# Shaping a minibinder against an AraC effector-binding domain

The target was a bacterial AraC effector-binding domain-containing protein, possibly a single domain of it. Its site combined a helical face, strands rich in aromatic residues and a neighbouring loop.

Target sequence: MVQVALETVTPQVLAAVTDRVQIKDIPTAWEPALYQVKAFLAERTDLGGEGRQVFVYHHPTQRDQPMEIDFGIEVPKPFEPAGAVKCVSTPEGRVASATHIGSLKTLPQTHMAIHQWCAANGHGIGGFSWETYEWGDGPDPIKTEVRYLLR

Starting minibinder, 65 residues: MTKEERVKRLKELSKLINELMEKVEEKDNMEFIGFALAYLAYYYATDENGSLEDAKKEIKEIIKN

The predicted pose of the binder on its target:
């Protein structure tokens, strides 16, 4: 059962490659972008080693516009951009959040639970959402924290 | 549109997404499509002029790919 919570969050700094993609192309866009970030962090031991993968979605104002996505990894401090890799931050403020336990195949359920909760409780979505991934280890399931910035 | 109607539309689209995603195989590369499907559902469910049937058609096309 997905539990939706109101939280107030602070920014998390990311090393990210940003791309503008059509929805249908997300399945093929993420890996090349994330690979560039991983390669950059392999050269920067002061930034790497313990960050979680974070994808930040900038919601388009019209459905047919490409979606802007930051394909990122958490870093402990700001840094100067290098090539396609830039320093960005997750949004701050009030969010609707939920933790997804298990396969990413069922991740739409958690997004939809947040949307349903926001609609039922009169909350508007503020143009950003992001996913923070915690990969499982042995018997531990994958966990994905899903957050939507509220208006 | 009322809150109740938005929730009803979102629940109907959620059911469709769940049914279609249950059939997706690992080789279909659908790990990170979850936000995009939910975004489409949200867009159509909250647009006063939105067509629930168009939403269903678009969702089916994306997952079928």
């Amino acid at each position: 059962m997905v539990q939706v919570a109101l939280e107030t969050v602070t920014p998390q700094v990311l090393a990210a490659v940003t791309d503008r993609v059509q929805i249908k192309d997300i399945p093929t866009a993420w890996e090349p972008a994330l690979y560039q970030v991983k390669a950059f962090l392999a050269e920067r031991t002061d930034l790497g080693g313990e960050g979680r993968q974070v994808f930040v979605y900038h919601h388009p104002t019209q459905r047919d516009q490409p979606m802007e996505i930051d394909f990122g990894i958490e870093v402990p401090k700001p840094f100067e951009p290098a090539g396609a890799v830039k320093c960005v931050s997750t949004p701050e403020g009030r969010v609707a959040s939920a933790t997804h336990i298990g396969s990413l195949k069922t991740l739409p359920q958690t997004h939809m639970a947040i949307h349903q909760w926001c609609a039922a409780n009169g909350h508007g979505i503020g143009g950003f959402s992001w996913e923070t991934y915690e990969w499982g280890d042995g018997p531990d399931p994958i966990k994905t924290e899903v957050r939507y910035l509220l208006r | 549109m009322t809150k109740e109607e938005r929730v009803k539309r979102l629940k109907e689209l959620s059911k469709l997404i769940n049914e279609l995603m249950e059939k997706v195989e690992e080789k279909d590369n659908m790990e990170f499509i979850g936000f995009a499907l939910a975004y489409l559902a949200y867009y159509y469910a909250t647009d006063e002029n939105g067509s629930l049937e168009d939403a269903k058609k678009e969702i089916k096309e994306i997952i079928k790919n």

The binder's helix 1 ran along the target from K105 to A120. Binder F32 and F35 reached the aromatic strands, while the far end of helix 2 met target R63. Every structure and binding outcome here was computed, and none was measured. Each step mutated the incumbent, the best design so far, and mutation positions refer to the binder.

## Helix 2 and the loop leading into it

With G to N at position 34, the predicted association seemed to deteriorate, and the starting design remained the incumbent. The glycine had only grazed target P108 and H111. Asparagine hydrogen-bonded to the backbone of target L104 and pressed against L107 and P108, but the binder shifted, suggesting little room for a side chain.

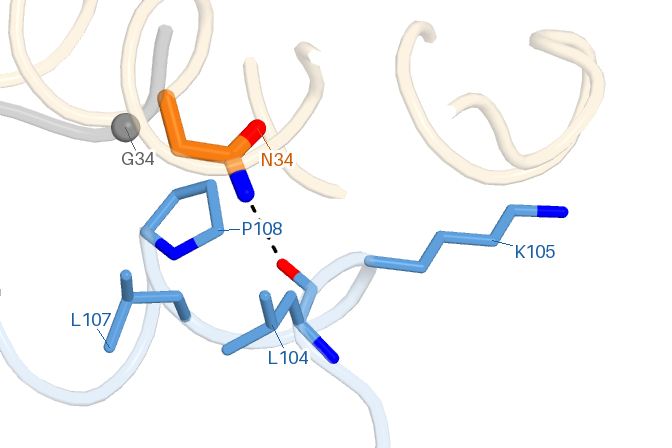
G to N at position 34, with the old residue gray, the new one orange and target L104, K105, L107 and P108 blue. Each close-up shows one of several predicted models, with close polar atoms joined by dashes; the text goes by what most predictions agree on, which may be fewer bonds.

When V to Y at position 24 and F to Y at position 35 were made, binding was predicted to be poorer. The backbone hydrogen bond to target K105 passed from binder position 24 to E25. Y35 hydrogen-bonded to target H59 but lost S129 and Y148, so its hydroxyl may have unseated the ring, although either mutation could have been responsible.

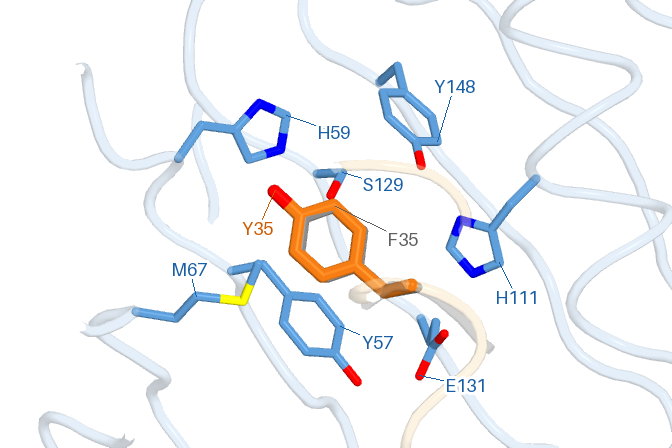
F to Y at position 35, among target Y57, H59, M67, H111, S129 and Y148.

For Y to E at position 42, computed affinity probably stayed level with the incumbent's, and the mutation was not kept. Tyrosine had rested against target H115 and I125. Glutamate gave up I125 but added a hydrogen bond to H115, plausibly an even trade.

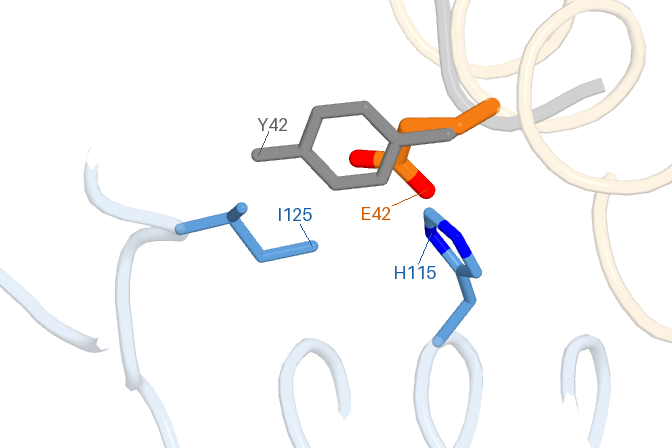
Y to E at position 42, beside target H115 and I125.

When the binder took on K to L at position 3 and G to E at position 34, its modelled engagement was severely impaired. Position 3 moved from target A120 to A119, and binder V7 lost both alanines. E34 wedged against target L104, K105, L107 and P108, bonding to the K105 backbone. Crowding there would fit the asparagine result, though the leucine may have contributed.

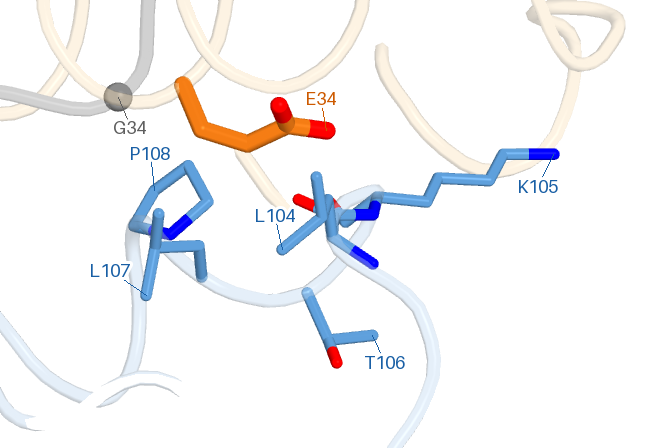
G to E at position 34, against target L104 through P108.

With K to R at position 3 and G to P at position 34, association seemed to weaken in the prediction. Arginine gained a hydrogen bond to the backbone of target A120, and proline met target L107 and P108, while binder F32 left target W30 and F55. Filling position 34 may have disturbed that nearby aromatic contact.

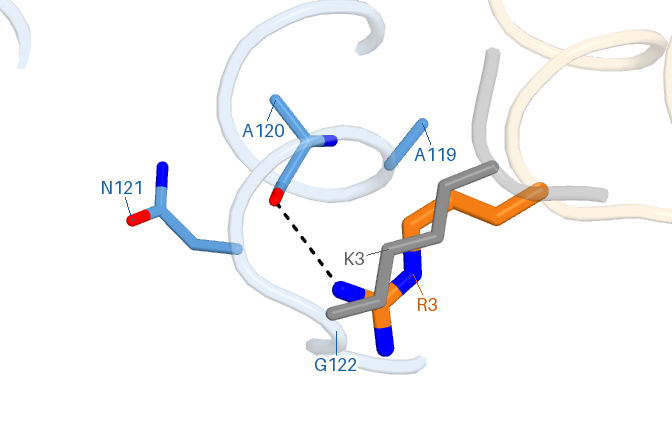
K to R at position 3, near target A119 through G122.

Once M to A at position 30 and L to N at position 37 were made, predicted binding was far poorer. Position 30 traded a glancing contact with target P27 for one with K105, and position 37 still only brushed target P108. These contacts hardly explained the drop; removing hydrophobic bulk perhaps loosened the binder itself.

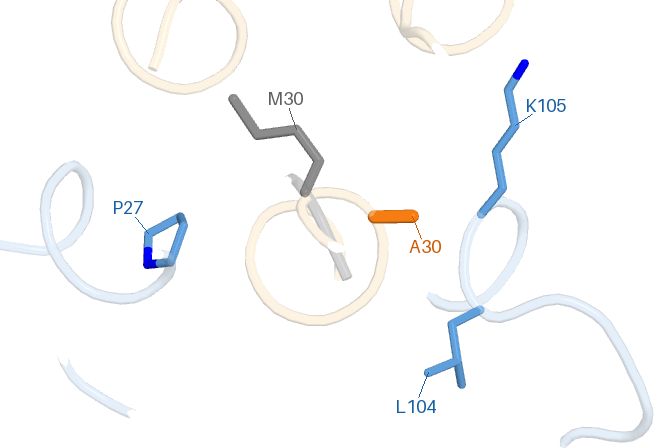
M to A at position 30, with target P27, L104 and K105.

## Where the helices met the target

The variant with L to I at position 10 and Y to R at position 43 probably sank below the incumbent in computed affinity. Isoleucine kept target H115 and Q116 but no longer reached M112. R43 bonded to the backbone of target R63, yet brought two positive charges together where tyrosine had been neutral. Either could have been costly.

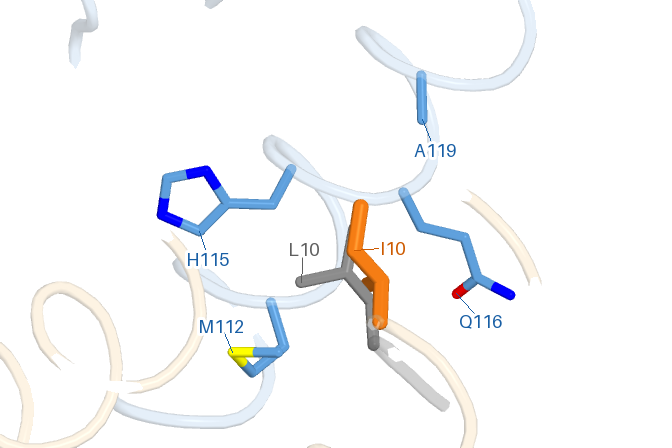
L to I at position 10, facing target M112, H115, Q116 and A119.

When the binder acquired Y to K at position 42, its predicted engagement was impaired. Like glutamate, lysine retained target H115 and lost I125, but it made no hydrogen bond in return, which may explain the difference.

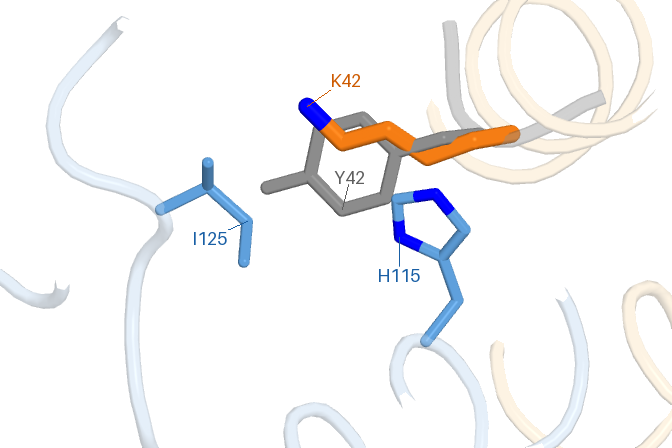
Y to K at position 42, beside target H115 and I125.

With I to L at position 17, modelled association seemed to deteriorate. Both isomers lay against target P108, so the local contact offered no explanation. Farther away, binder F32 lost target L104 and Y133.

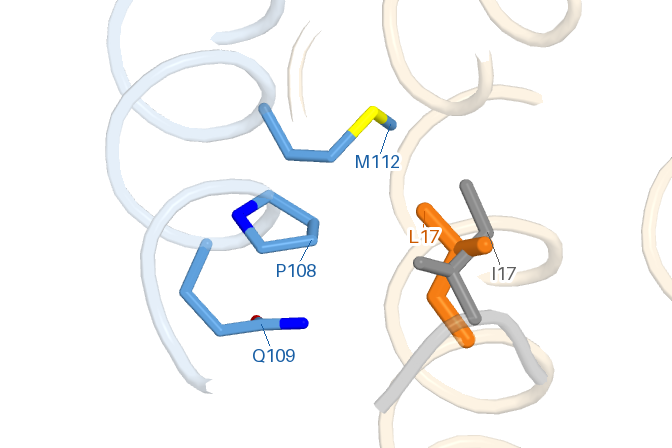
I to L at position 17, near target P108, Q109 and M112.

After A to L at position 38 and Y to I at position 44, binding was expected to be much poorer. Position 38 stayed against target H111 and M112 but lost its backbone hydrogen bond to H115, and isoleucine could not reproduce the tyrosine's hydrogen bond to target R63. The binder also shifted, as though leucine overfilled a space suited to alanine.

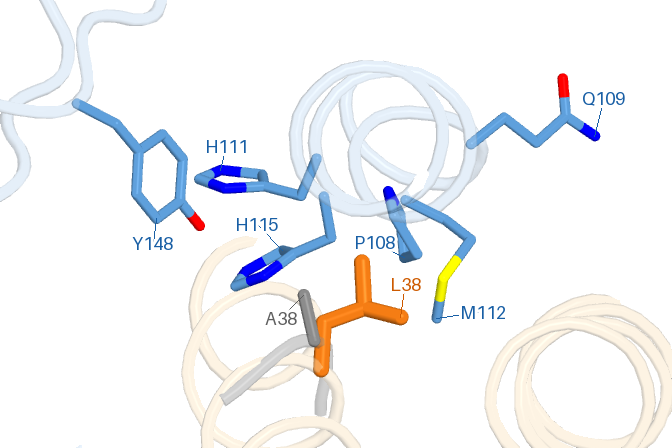
A to L at position 38, among target H111, M112, H115 and Y148.

For M to K at position 21 with Y to M at position 39, predicted affinity probably fell below the incumbent's. M21 had lain along target K105, whereas lysine, perhaps repelled, found no lasting partner. M39 reached target H59 but abandoned I23, P60 and M67, which the broader tyrosine had spanned.

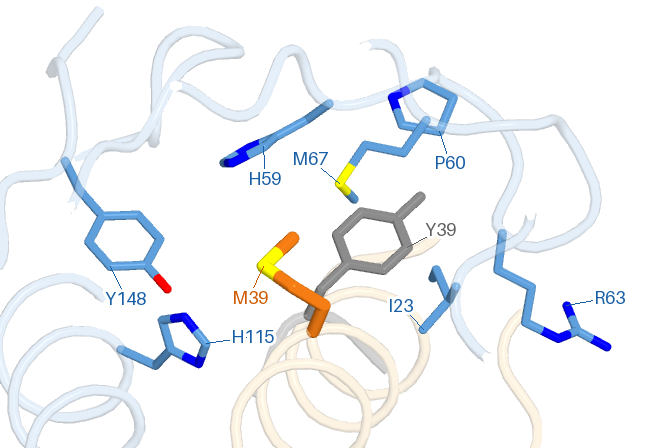
Y to M at position 39, with target I23, H59, P60 and M67.

## The edges of the site

When the binder took on N to Y at position 29, its computed engagement suffered. Tyrosine settled against target P27, which asparagine had only skimmed, but binder F35 lost target Y148 and binder A36 lost target I23. A peripheral gain may have cost a better central fit.

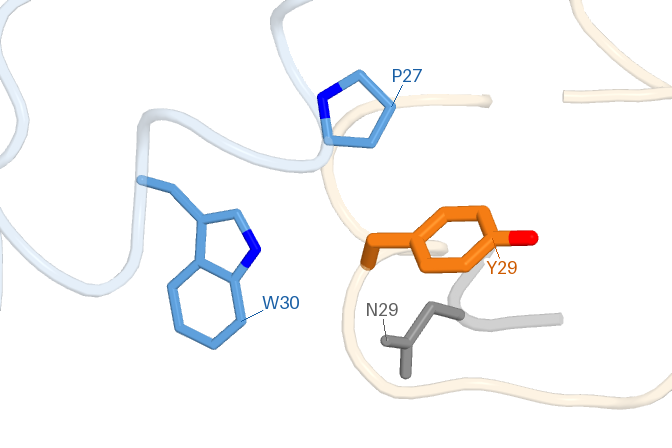
N to Y at position 29, near target P27 and W30, with the old binder laid onto the new pose.

With K to D at position 3 and Y to M at position 44, predicted association seemed to worsen. The short aspartate lost lysine's contact with target A120 and merely grazed A119 and G122. Methionine stayed against target R63 without the hydrogen bond. The two effects could not be separated.

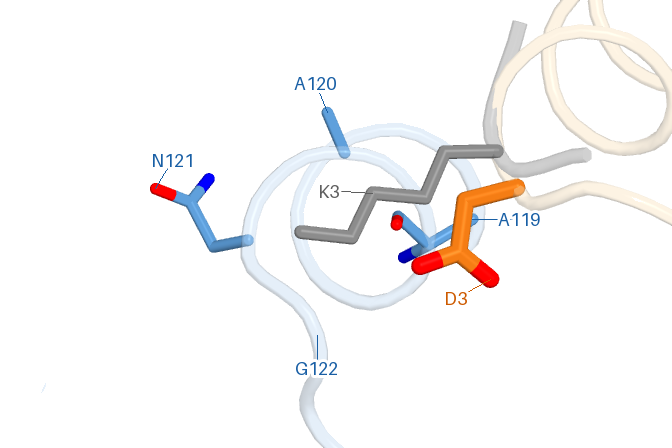
K to D at position 3, near target A119 through G122.

When A to G at position 36 was made, binding was predicted to be better, and this variant became the incumbent. Removing the methyl group nearly erased this position's contact with target I23, but binder I33 now reached that residue. Glycine usually costs helix stability; here a closer fit may have outweighed that cost.

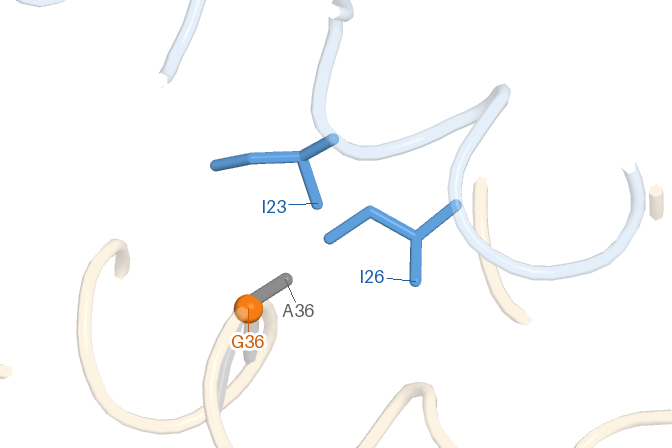
A to G at position 36, beside target I23 and I26.

For E to L at position 31, computed affinity probably sank below that of the G36 incumbent. Leucine kept glutamate's contact with target L104 and added K105, so lost packing was no explanation. The negative charge may have been useful near that lysine, although no salt bridge was seen.

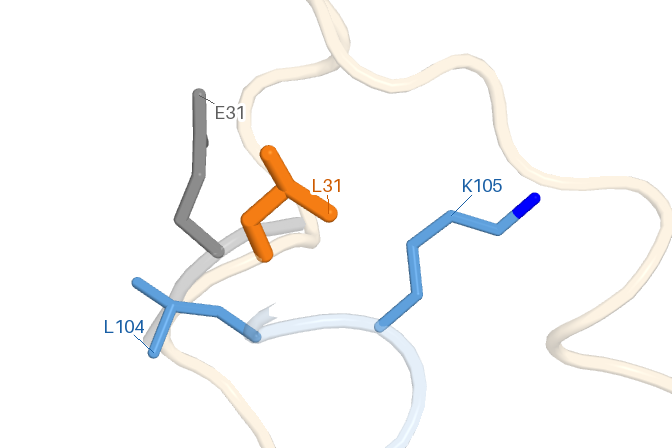
E to L at position 31, beside target L104 and K105.

## Helix 1 and the adjoining loop

When the binder took on S to D at position 14 and Y to E at position 43, its modelled engagement was enhanced, and both mutations joined G36. Aspartate kept serine's contact with target M112 and added a hydrogen bond to Q116. E43 scarcely reached target R63, where tyrosine had rested, though its charge may have suited the arginine. Binder Y39 lost its hydrogen bond to the target P60 backbone. Neither mutation could be credited alone.

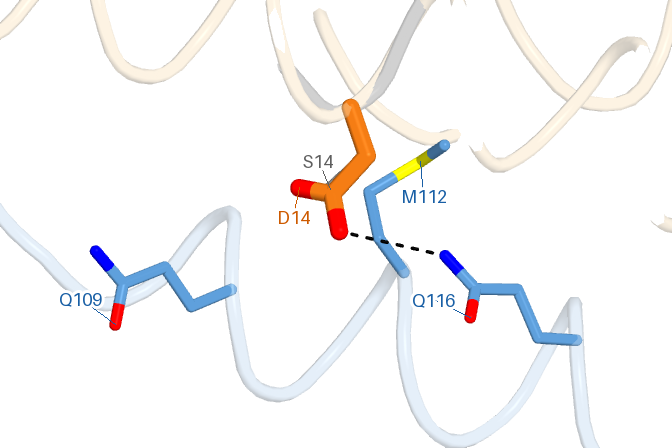
S to D at position 14, facing target Q109, M112 and Q116.

With E to L at position 31 tried on this new incumbent, predicted association again seemed to deteriorate. Leucine once more added target K105 to the L104 contact, strengthening the inference that glutamate suited this loop better than extra hydrophobic surface did.

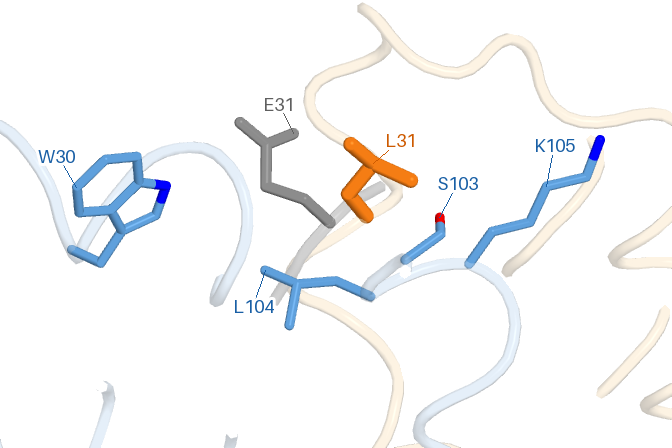
E to L at position 31, with target W30, S103, L104 and K105.

After E to T at position 22 and M to K at position 30, expected binding was poorer. Threonine preserved the backbone hydrogen bond to target K105, but K30 had no stable partner and binder I33 lost target I23. Both mutations also made the binder more positive, perhaps unhelpfully so near target K105.

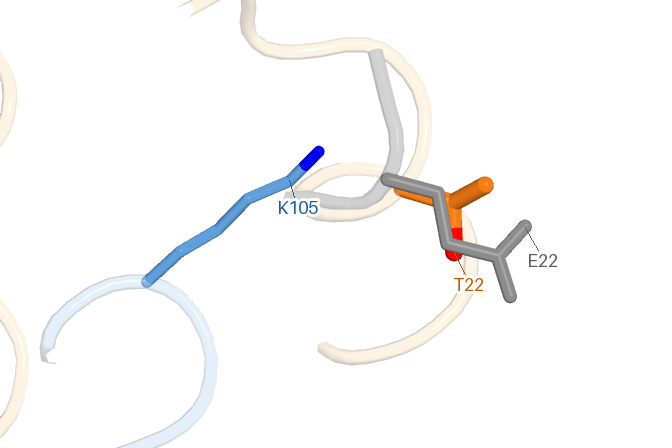
E to T at position 22, beside target K105.

The variant with R to L at position 6 and V to I at position 7 probably rose above the incumbent in predicted affinity, and was kept. Leucine sat against target A119, which arginine by then only brushed, while isoleucine retained A119 and A120. Together they plausibly covered this nonpolar patch better. Elsewhere, binder N29 bonded to the target P27 backbone, and binder Y39 and E43 met target R63.

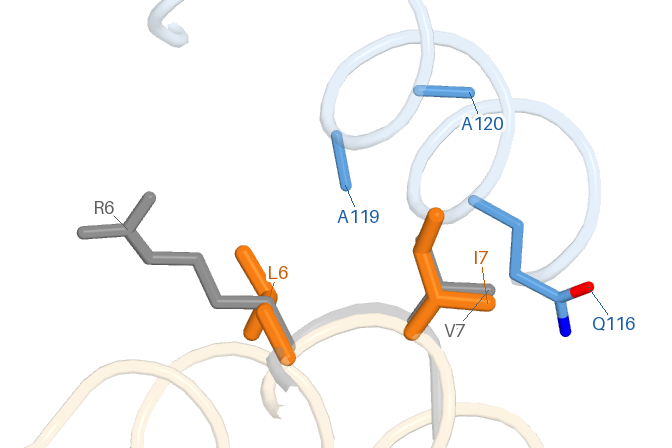
R to L at position 6 and V to I at position 7, facing target Q116, A119 and A120.

## The whole interface

That variant was the best overall, carrying L6, I7, D14, G36 and E43. Its predicted binding was far better than the starting design's, and its interface was modelled with confidence.

Final sequence: MTKEELIKRLKELDKLINELMEKVEEKDNMEFIGFGLAYLAYEYATDENGSLEDAKKEIKEIIKN

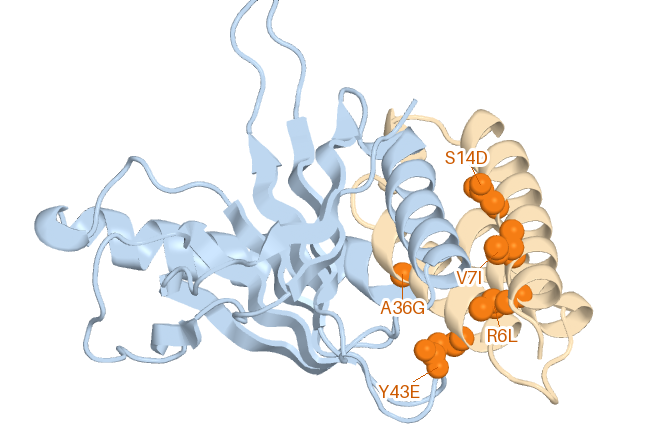
The final complex, with the target pale blue, the binder pale orange and the side chains that differ from the start as orange spheres.

The predictions favored an aromatic centre: binder F32 against target W30, F55 and Y133, binder F35 against target Y57, H111 and Y148, and binder Y39 across target I23, P60 and M67. Between these rings they favored small residues, namely glycine at 34 and 36 and probably alanine at 38.

Along helix 1, they favored hydrophobic side chains at 6, 7, 10, 17 and 21, with aspartate at 14 facing target Q116. Glutamate was preferred to leucine at 31, tyrosine or glutamate served at 42, and the best design met target R63 with glutamate at 43 and tyrosine at 44. Preferences drawn from paired mutations remained less certain.

The predictions argued against bulk at 34 or 38, lysine at 42 and, more tentatively, added positive charge near target K105 or R63 or the joint loss of binder M30 and L37. New contacts at the rim generally did not pay when the central rings lost theirs.